# Designing a minibinder against the omega subunit of RNA polymerase

The site on DNA-directed RNA polymerase subunit omega from *Staphylococcus epidermidis* poses a problem of mixed chemistry. Hydrophobic side chains on its helices lie beside charged groups and a polar loop, so a binder must cover the former without leaving the latter stripped of water and unpaired.

Target sequence: MLNPPLNQLTAKVNSKYLIATTAAKRARELDERRETALLDQYHSSKPVGKALEEIADGKIEPVVPKEYLG

Starting minibinder, 79 residues: SRKEKIEILIAFFGSDEFPEKAQKIIDAMRAAGYSEEEVEIIDGIADTHSPETRKRIFRLLAKGMDPKLIKILLSVKRQ

Predicted structure:
Amino acid sequence: MLNPPLNQLTAKVNSKYLIATTAAKRARELDERRETALLDQYHSSKPVGKALEEIADGKIEPVVPKEYLG
Amino acid sequence: SRKEKIEILIAFFGSDEFPEKAQKIIDAMRAAGYSEEEVEIIDGIADTHSPETRKRIFRLLAKGMDPKLIKILLSVKRQ
């Protein structure tokens, strides 16, 4: 639940964790705001699957927010 | 070799066998201590009805995939 204070030591966490958290966030966005959909049709009926389709098609890349980078 | 294992798994994820075995993969991942977010990725791919789309998603995931997970996937494929 809580974010560990030292997760900067894990900044090189492999890309699967970044993809998983990105897909989860995007799935929630799609569920809340369907007009944000980036594809005309999806082959998955689940929000996580739809998010994965968008990432795999290159419509979304896992990106650290500019505010975080300073 | 890692590349050979990944090629086998790409084909597996695009095949009709993958959706049939997805629950076994999920069960094995939970037993090995993977998070529910990671497990949900498998479930999301299984619900994706395009073989080509499943392959593309797996190819992306494979870039940083833990060797332990690769072994789990191969083990379930062979059952």

All structures and binding outcomes here are computed predictions, and none comes from an experiment. Each mutant is compared with the parent sequence, the best design up to that point. Residues belong to the binder unless marked as the target's.

## Helix 4 and the scaffold

I57L/G64D changes I57 in helix 4, which rests on target L52, and loop residue G64, which grazes target S15. The predicted effect is neutral, and neither mutation is kept. L57 also reaches target A56, and D64 hydrogen-bonds to target S15, but contacts lost elsewhere with target H43 and L52 may offset these additions.

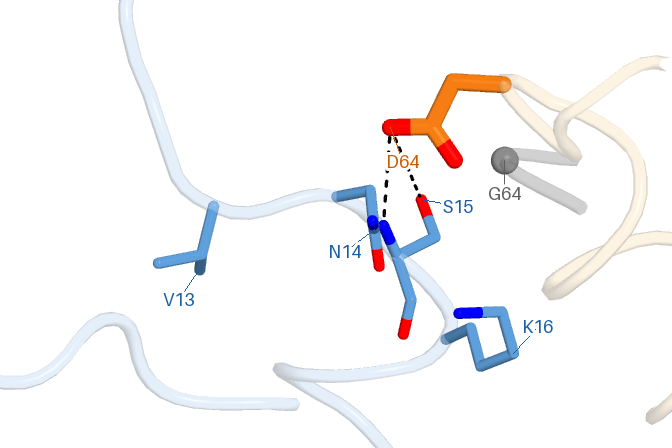
G64D beside target N14 and S15, with the old residue gray, the new one orange and the target blue. Each close-up shows one of several predicted models, with close polar atoms joined by dashes; the discussion ignores those that don't recur across predictions.

A28L enlarges a helix 2 residue with no stable target contact. The calculation has no preference, so A28 stays. Leucine also fails to engage the target, which probably explains the tie.

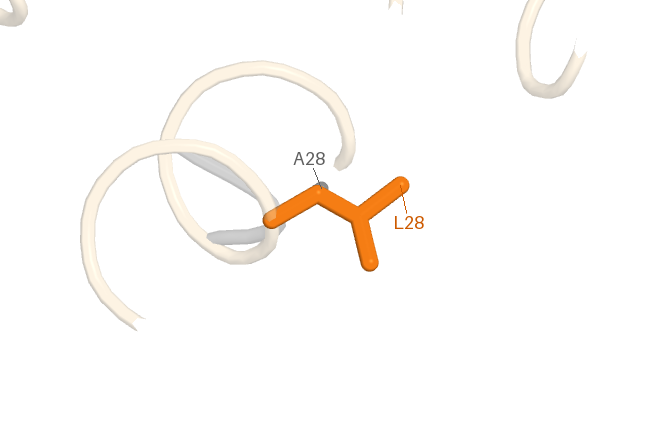
A28L, with the old binder overlaid on the new pose and no target residue nearby.

## The helical face and adjoining loops

In helix 3, E40N/I41V alters E40, which brushes target V48, and I41, which lies against target A20 and L52. The mutant outperforms in silico and becomes the parent sequence. Its contacts are essentially unchanged, leaving the gain unexplained and attributable to neither mutation alone.

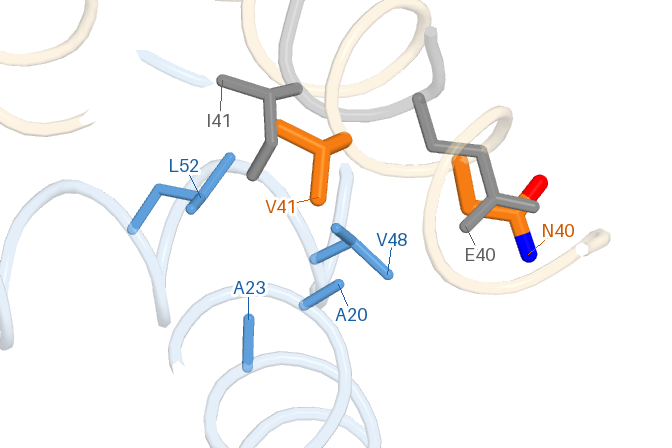
E40N/I41V among target A20, V48 and L52.

I57Y/K63H replaces the isoleucine against target L52 and a loop lysine at the fringe of target N14. A large predicted loss rules it out. No reliable complex is modelled; tyrosine may be too bulky here, although H63 could share the blame.

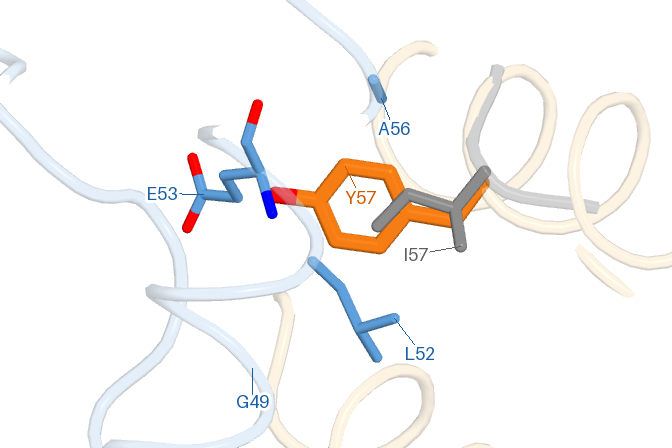
I57Y overlaid on the earlier pose, near target L52, E53 and A56.

T48N/L60R changes a loop threonine touching target H43 and a helix 4 leucine touching target I19. The predicted effect is positive, and both mutations are carried forward. N48 adds hydrogen bonds to target S44 and E53, while R60 spans target I19 and P62. Either the new polar pairing or arginine's longer reach could be responsible.

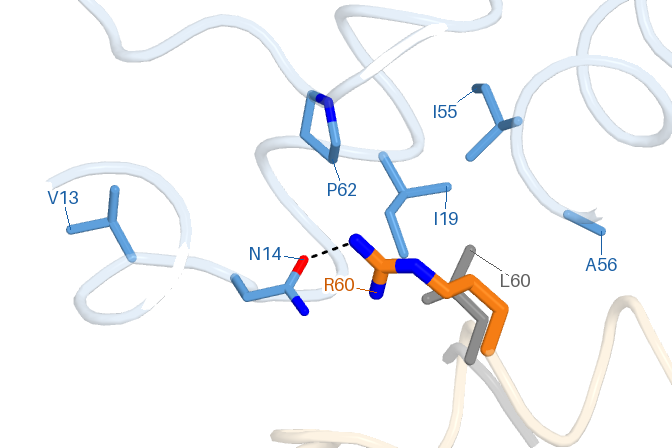
L60R near target I19, I55 and P62.

I45L moves the branch point of a helix 3 side chain that only skims target L52. It underperforms in silico and is dropped. L45 meets target L52 more fully, but R60 loses target I19, suggesting that closer packing here disturbs the fit elsewhere.

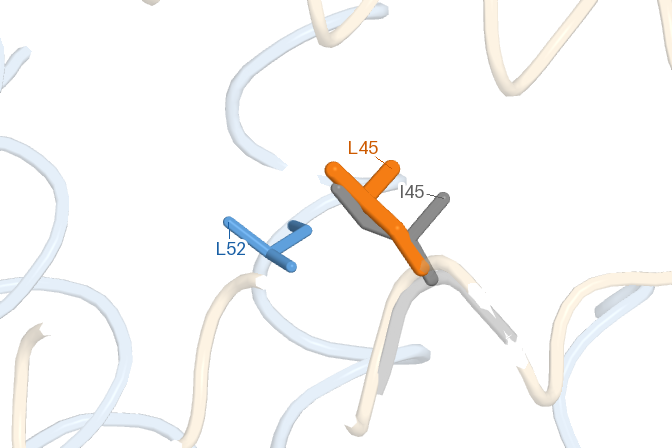
I45L beside target L52.

N40P/H49Y alters N40, in marginal contact with target V48, and loop residue H49, whose backbone hydrogen-bonds to that of target H43. The calculation strongly disfavors the pair, which is discarded. The binder cannot be placed with confidence. Proline, lacking an amide hydrogen, may disrupt helix 3, or tyrosine may crowd the loop.

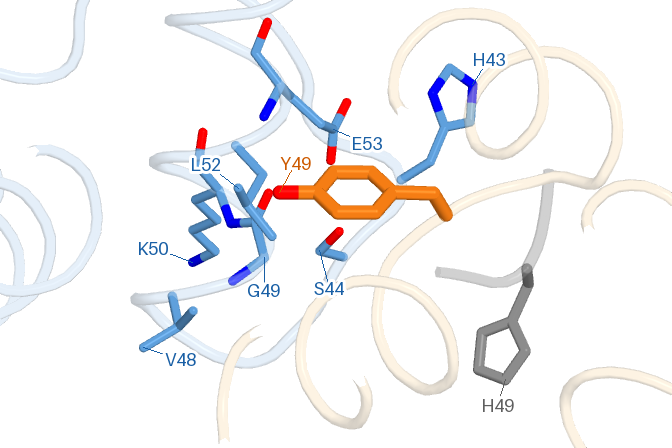
H49Y superimposed on the earlier pose, near target H43, G49 and E53.

## The start of helix 3 and the interface margins

E37V removes a helix 3 glutamate that hydrogen-bonds to target T21 and leans on target A24. The result is a predicted loss, so E37 remains. Valine touches target A20 and T21, but its side chain cannot hydrogen-bond and no longer reaches target A24, either of which may matter.

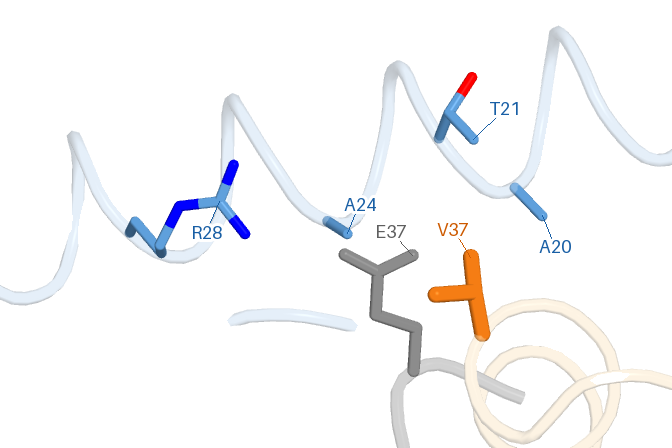
E37V facing target A20, T21 and A24.

Next door, E38L replaces the glutamate that forms a salt bridge with target K16. This mutant is favored by the calculation and adopted. L38 and L61 now settle against target Y17, to which the D66 backbone hydrogen-bonds, and R60 bonds to the backbone of target I55. Enclosing the tyrosine apparently outweighs the contacts lost with target K16 and I19.

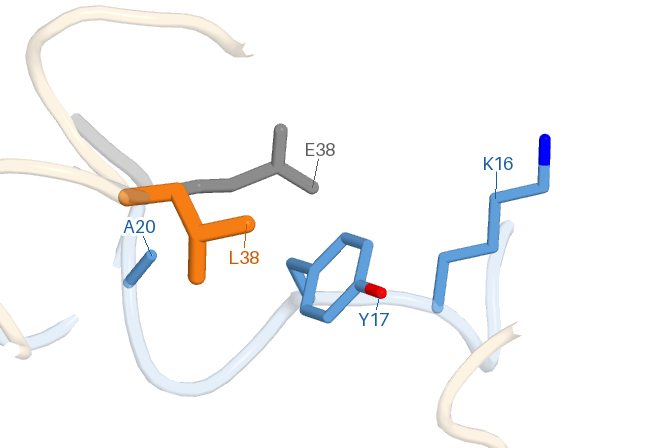
E38L beside target K16, Y17 and A20.

R60W/D66W substitutes tryptophan for the arginine bonded to the target I55 backbone and the loop aspartate bonded to target Y17. The predicted effect is strongly negative, and the parent sequence stands. No dependable binding mode emerges, perhaps because one or both rings are too large for these positions.

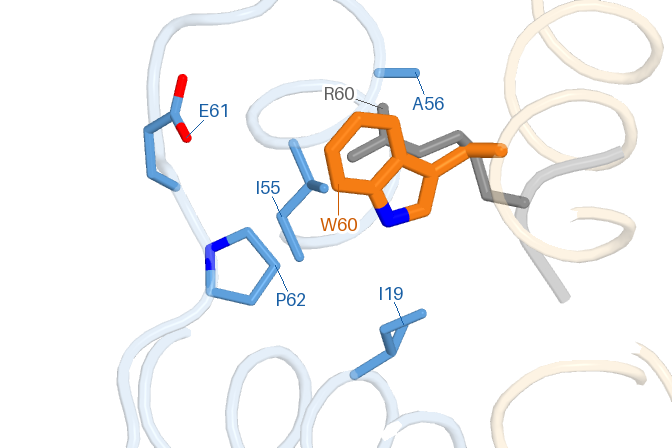
R60W near target I55, E61 and P62.

Y34V shrinks a loop residue that makes no persistent target contact. It underperforms badly in silico and is rejected. V34 is also unengaged, but E37 loses target A24, and L61 and the D66 backbone release target Y17 as D66 pairs with target K16. Y34 may therefore support the interface indirectly, by positioning other residues.

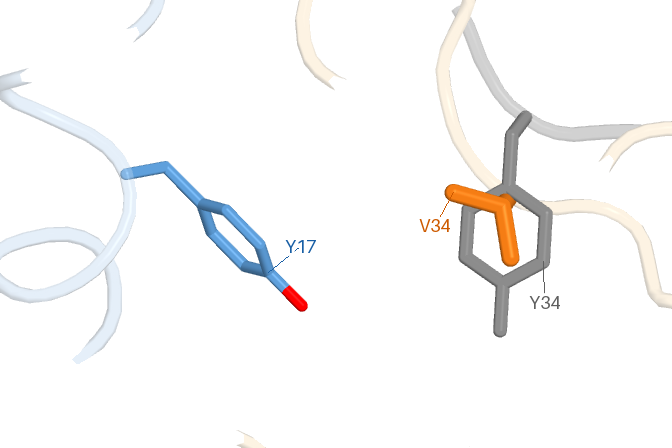
Y34V with target Y17.

## The loop after helix 3 and the charged contacts

S50R lengthens a loop residue lying against target H43. The prediction is essentially unchanged, and serine is retained. R50 keeps that contact and R60 gains a salt bridge to target E61, but hydrogen bonds lost by N48 and H49 may cancel any benefit.

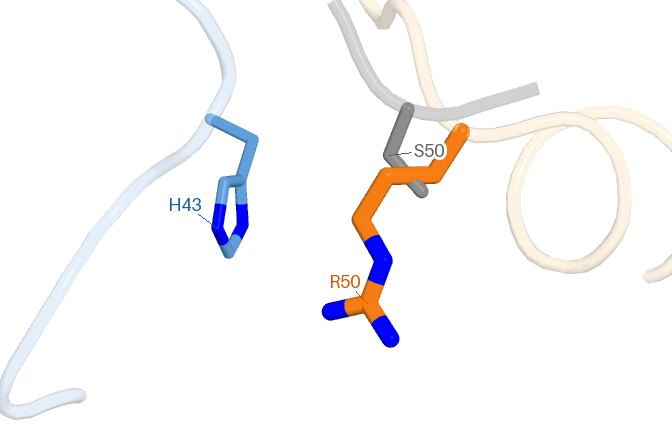
S50R next to target H43.

H49Q exchanges the histidine that pairs, backbone to backbone, with target H43. A predicted gain makes this the parent sequence. Q49 hydrogen-bonds to target E53 and the backbone of target G49, while D47 takes over bonding to target S44 from N48. Flexible glutamine seems to let the loop adopt a better polar arrangement.

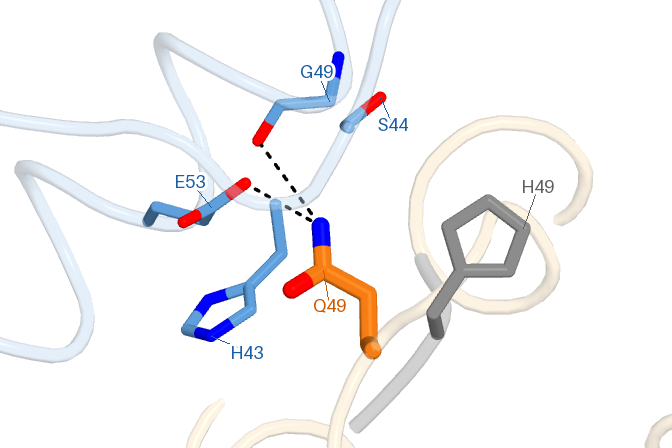
H49Q among target H43, S44, G49 and E53.

R60D reverses the charge of a residue that lies along target I55 and forms a salt bridge with target E61. The predicted loss is large, so arginine stays. D60 makes only glancing contact with target I19 and A56. It is probably too short to pack well, and target E61 may repel it.

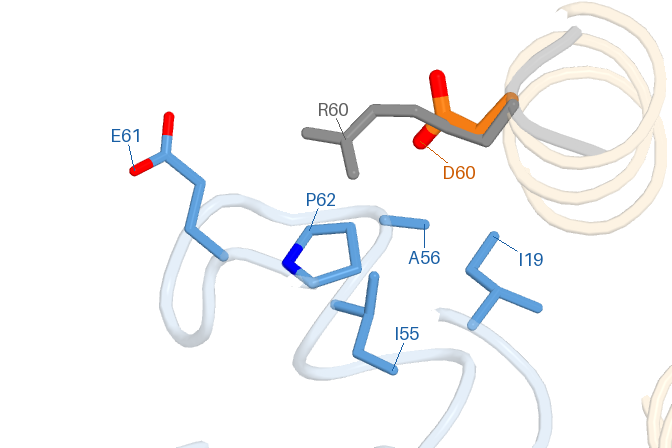
R60D near target I19, I55, A56 and E61.

E37K/L38D changes the helix 3 residues touching target A24 and Y17, respectively. Strongly disfavored by the calculation, it is set aside. K37 still meets target A24, whereas D38 leaves target Y17 for a salt bridge with target K16. This fits a preference for hydrophobic packing at position 38, though the charge reversal at 37 may also contribute.

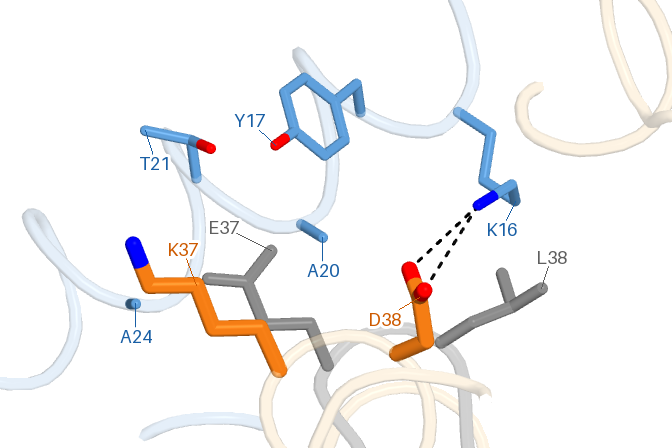
E37K/L38D facing target K16, Y17 and A24.

## The outer helices and loop contacts

K5R is a conservative exchange in helix 1, at a position without lasting target contact. It performs about equally in silico and is not kept. Arginine preserves the charge and likewise stays off the target; the loss of contact between I57 and target A56 appears to cost little.

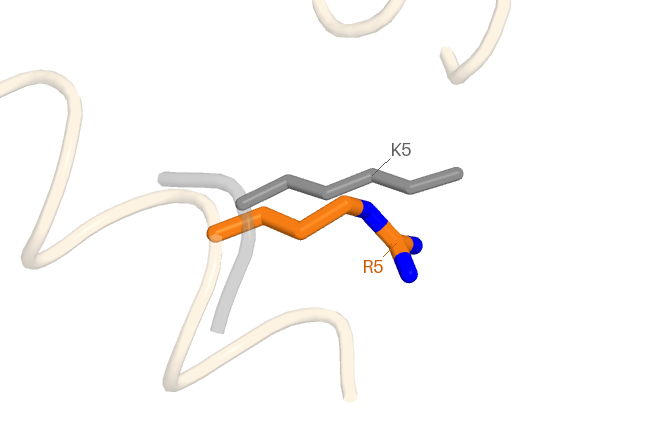
K5R, with no target residue close enough to show.

I57V/D66N trims the isoleucine on target L52 and A56 and neutralizes the aspartate hydrogen-bonded to target Y17. A large predicted loss follows, and both mutations are dropped. Without a trustworthy model of the complex, reduced packing and altered hydrogen bonding remain equally plausible causes.

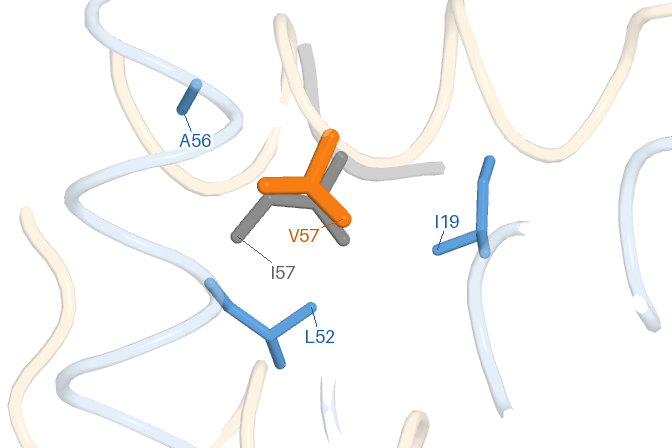
I57V near target I19, L52 and A56.

D47R replaces a loop aspartate that hydrogen-bonds to target S44 and S45 and to the backbone of target S45 and K46. The predicted effect is sharply negative, so D47 is retained. The mutant has no well-defined bound position. A compact carboxylate suits hydroxyl and backbone amide donors, and arginine, long and itself a donor, probably cannot substitute.

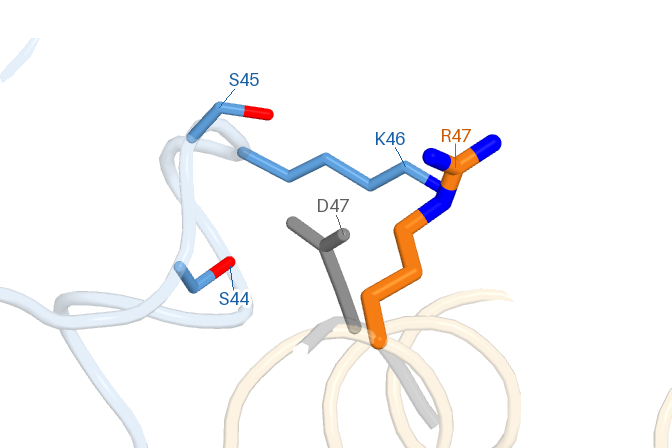
D47R placed on the earlier pose, beside target S44, S45 and K46.

L69N puts a polar amide in place of the helix 5 leucine resting on target Y17. The mutant underperforms markedly in silico and is rejected. N69 touches target K16 instead, while E37, N40 and D43 lose packing contacts. Removing hydrophobic cover from the tyrosine may shift the wider interface.

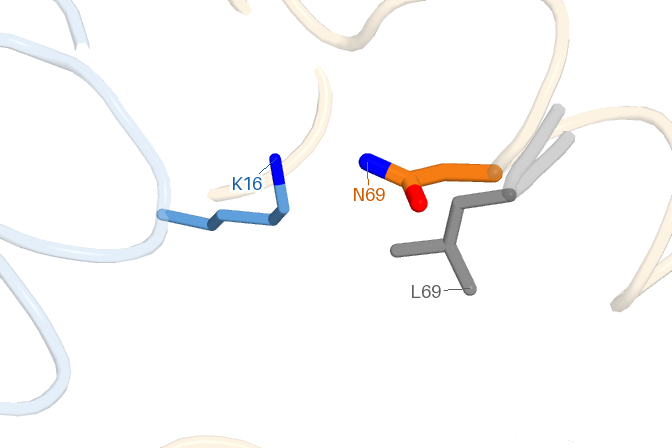
L69N near target K16, with the old binder overlaid on the new pose.

## The interface as a whole

The best design carries E38L/E40N/I41V/T48N/H49Q/L60R and shows a large predicted gain over the start, with a confidently modelled interface.

Final sequence: SRKEKIEILIAFFGSDEFPEKAQKIIDAMRAAGYSEELVNVIDGIADNQSPETRKRIFRRLAKGMDPKLIKILLSVKRQ

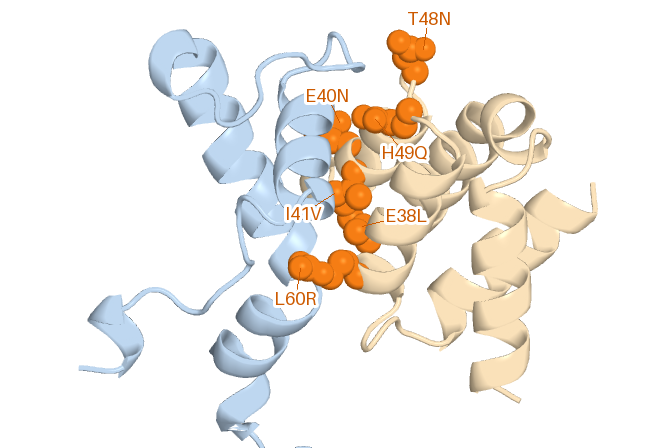
The final complex, with the target pale blue, the binder pale orange and side chains that differ from the start as orange spheres.

The predictions favor aliphatic side chains on two hydrophobic patches. L38, L61 and L69 surround target Y17, with D66 adding hydrogen bonds, while V41 and I57 cover target A20, L52 and A56. The preferences at 41, 57 and 66 are tentative because these positions changed only alongside others, and L61 was never varied.

Around these patches, the predictions favor matched polar groups: aspartate at 47 for target S44 to K46, glutamine at 49 for target G49 and E53, and a long, positive arginine at 60 for target I55 and E61. They also favor keeping E37, I45 and Y34, although the last has no stable target contact.

The calculation disfavors reversing the charge at 47 or 60, placing asparagine at 69, or trading packing on target Y17 for a salt bridge to target K16. Proline in helix 3 and large aromatics at 49, 57, 60 or 66 also warrant caution, though that evidence comes only from paired mutations.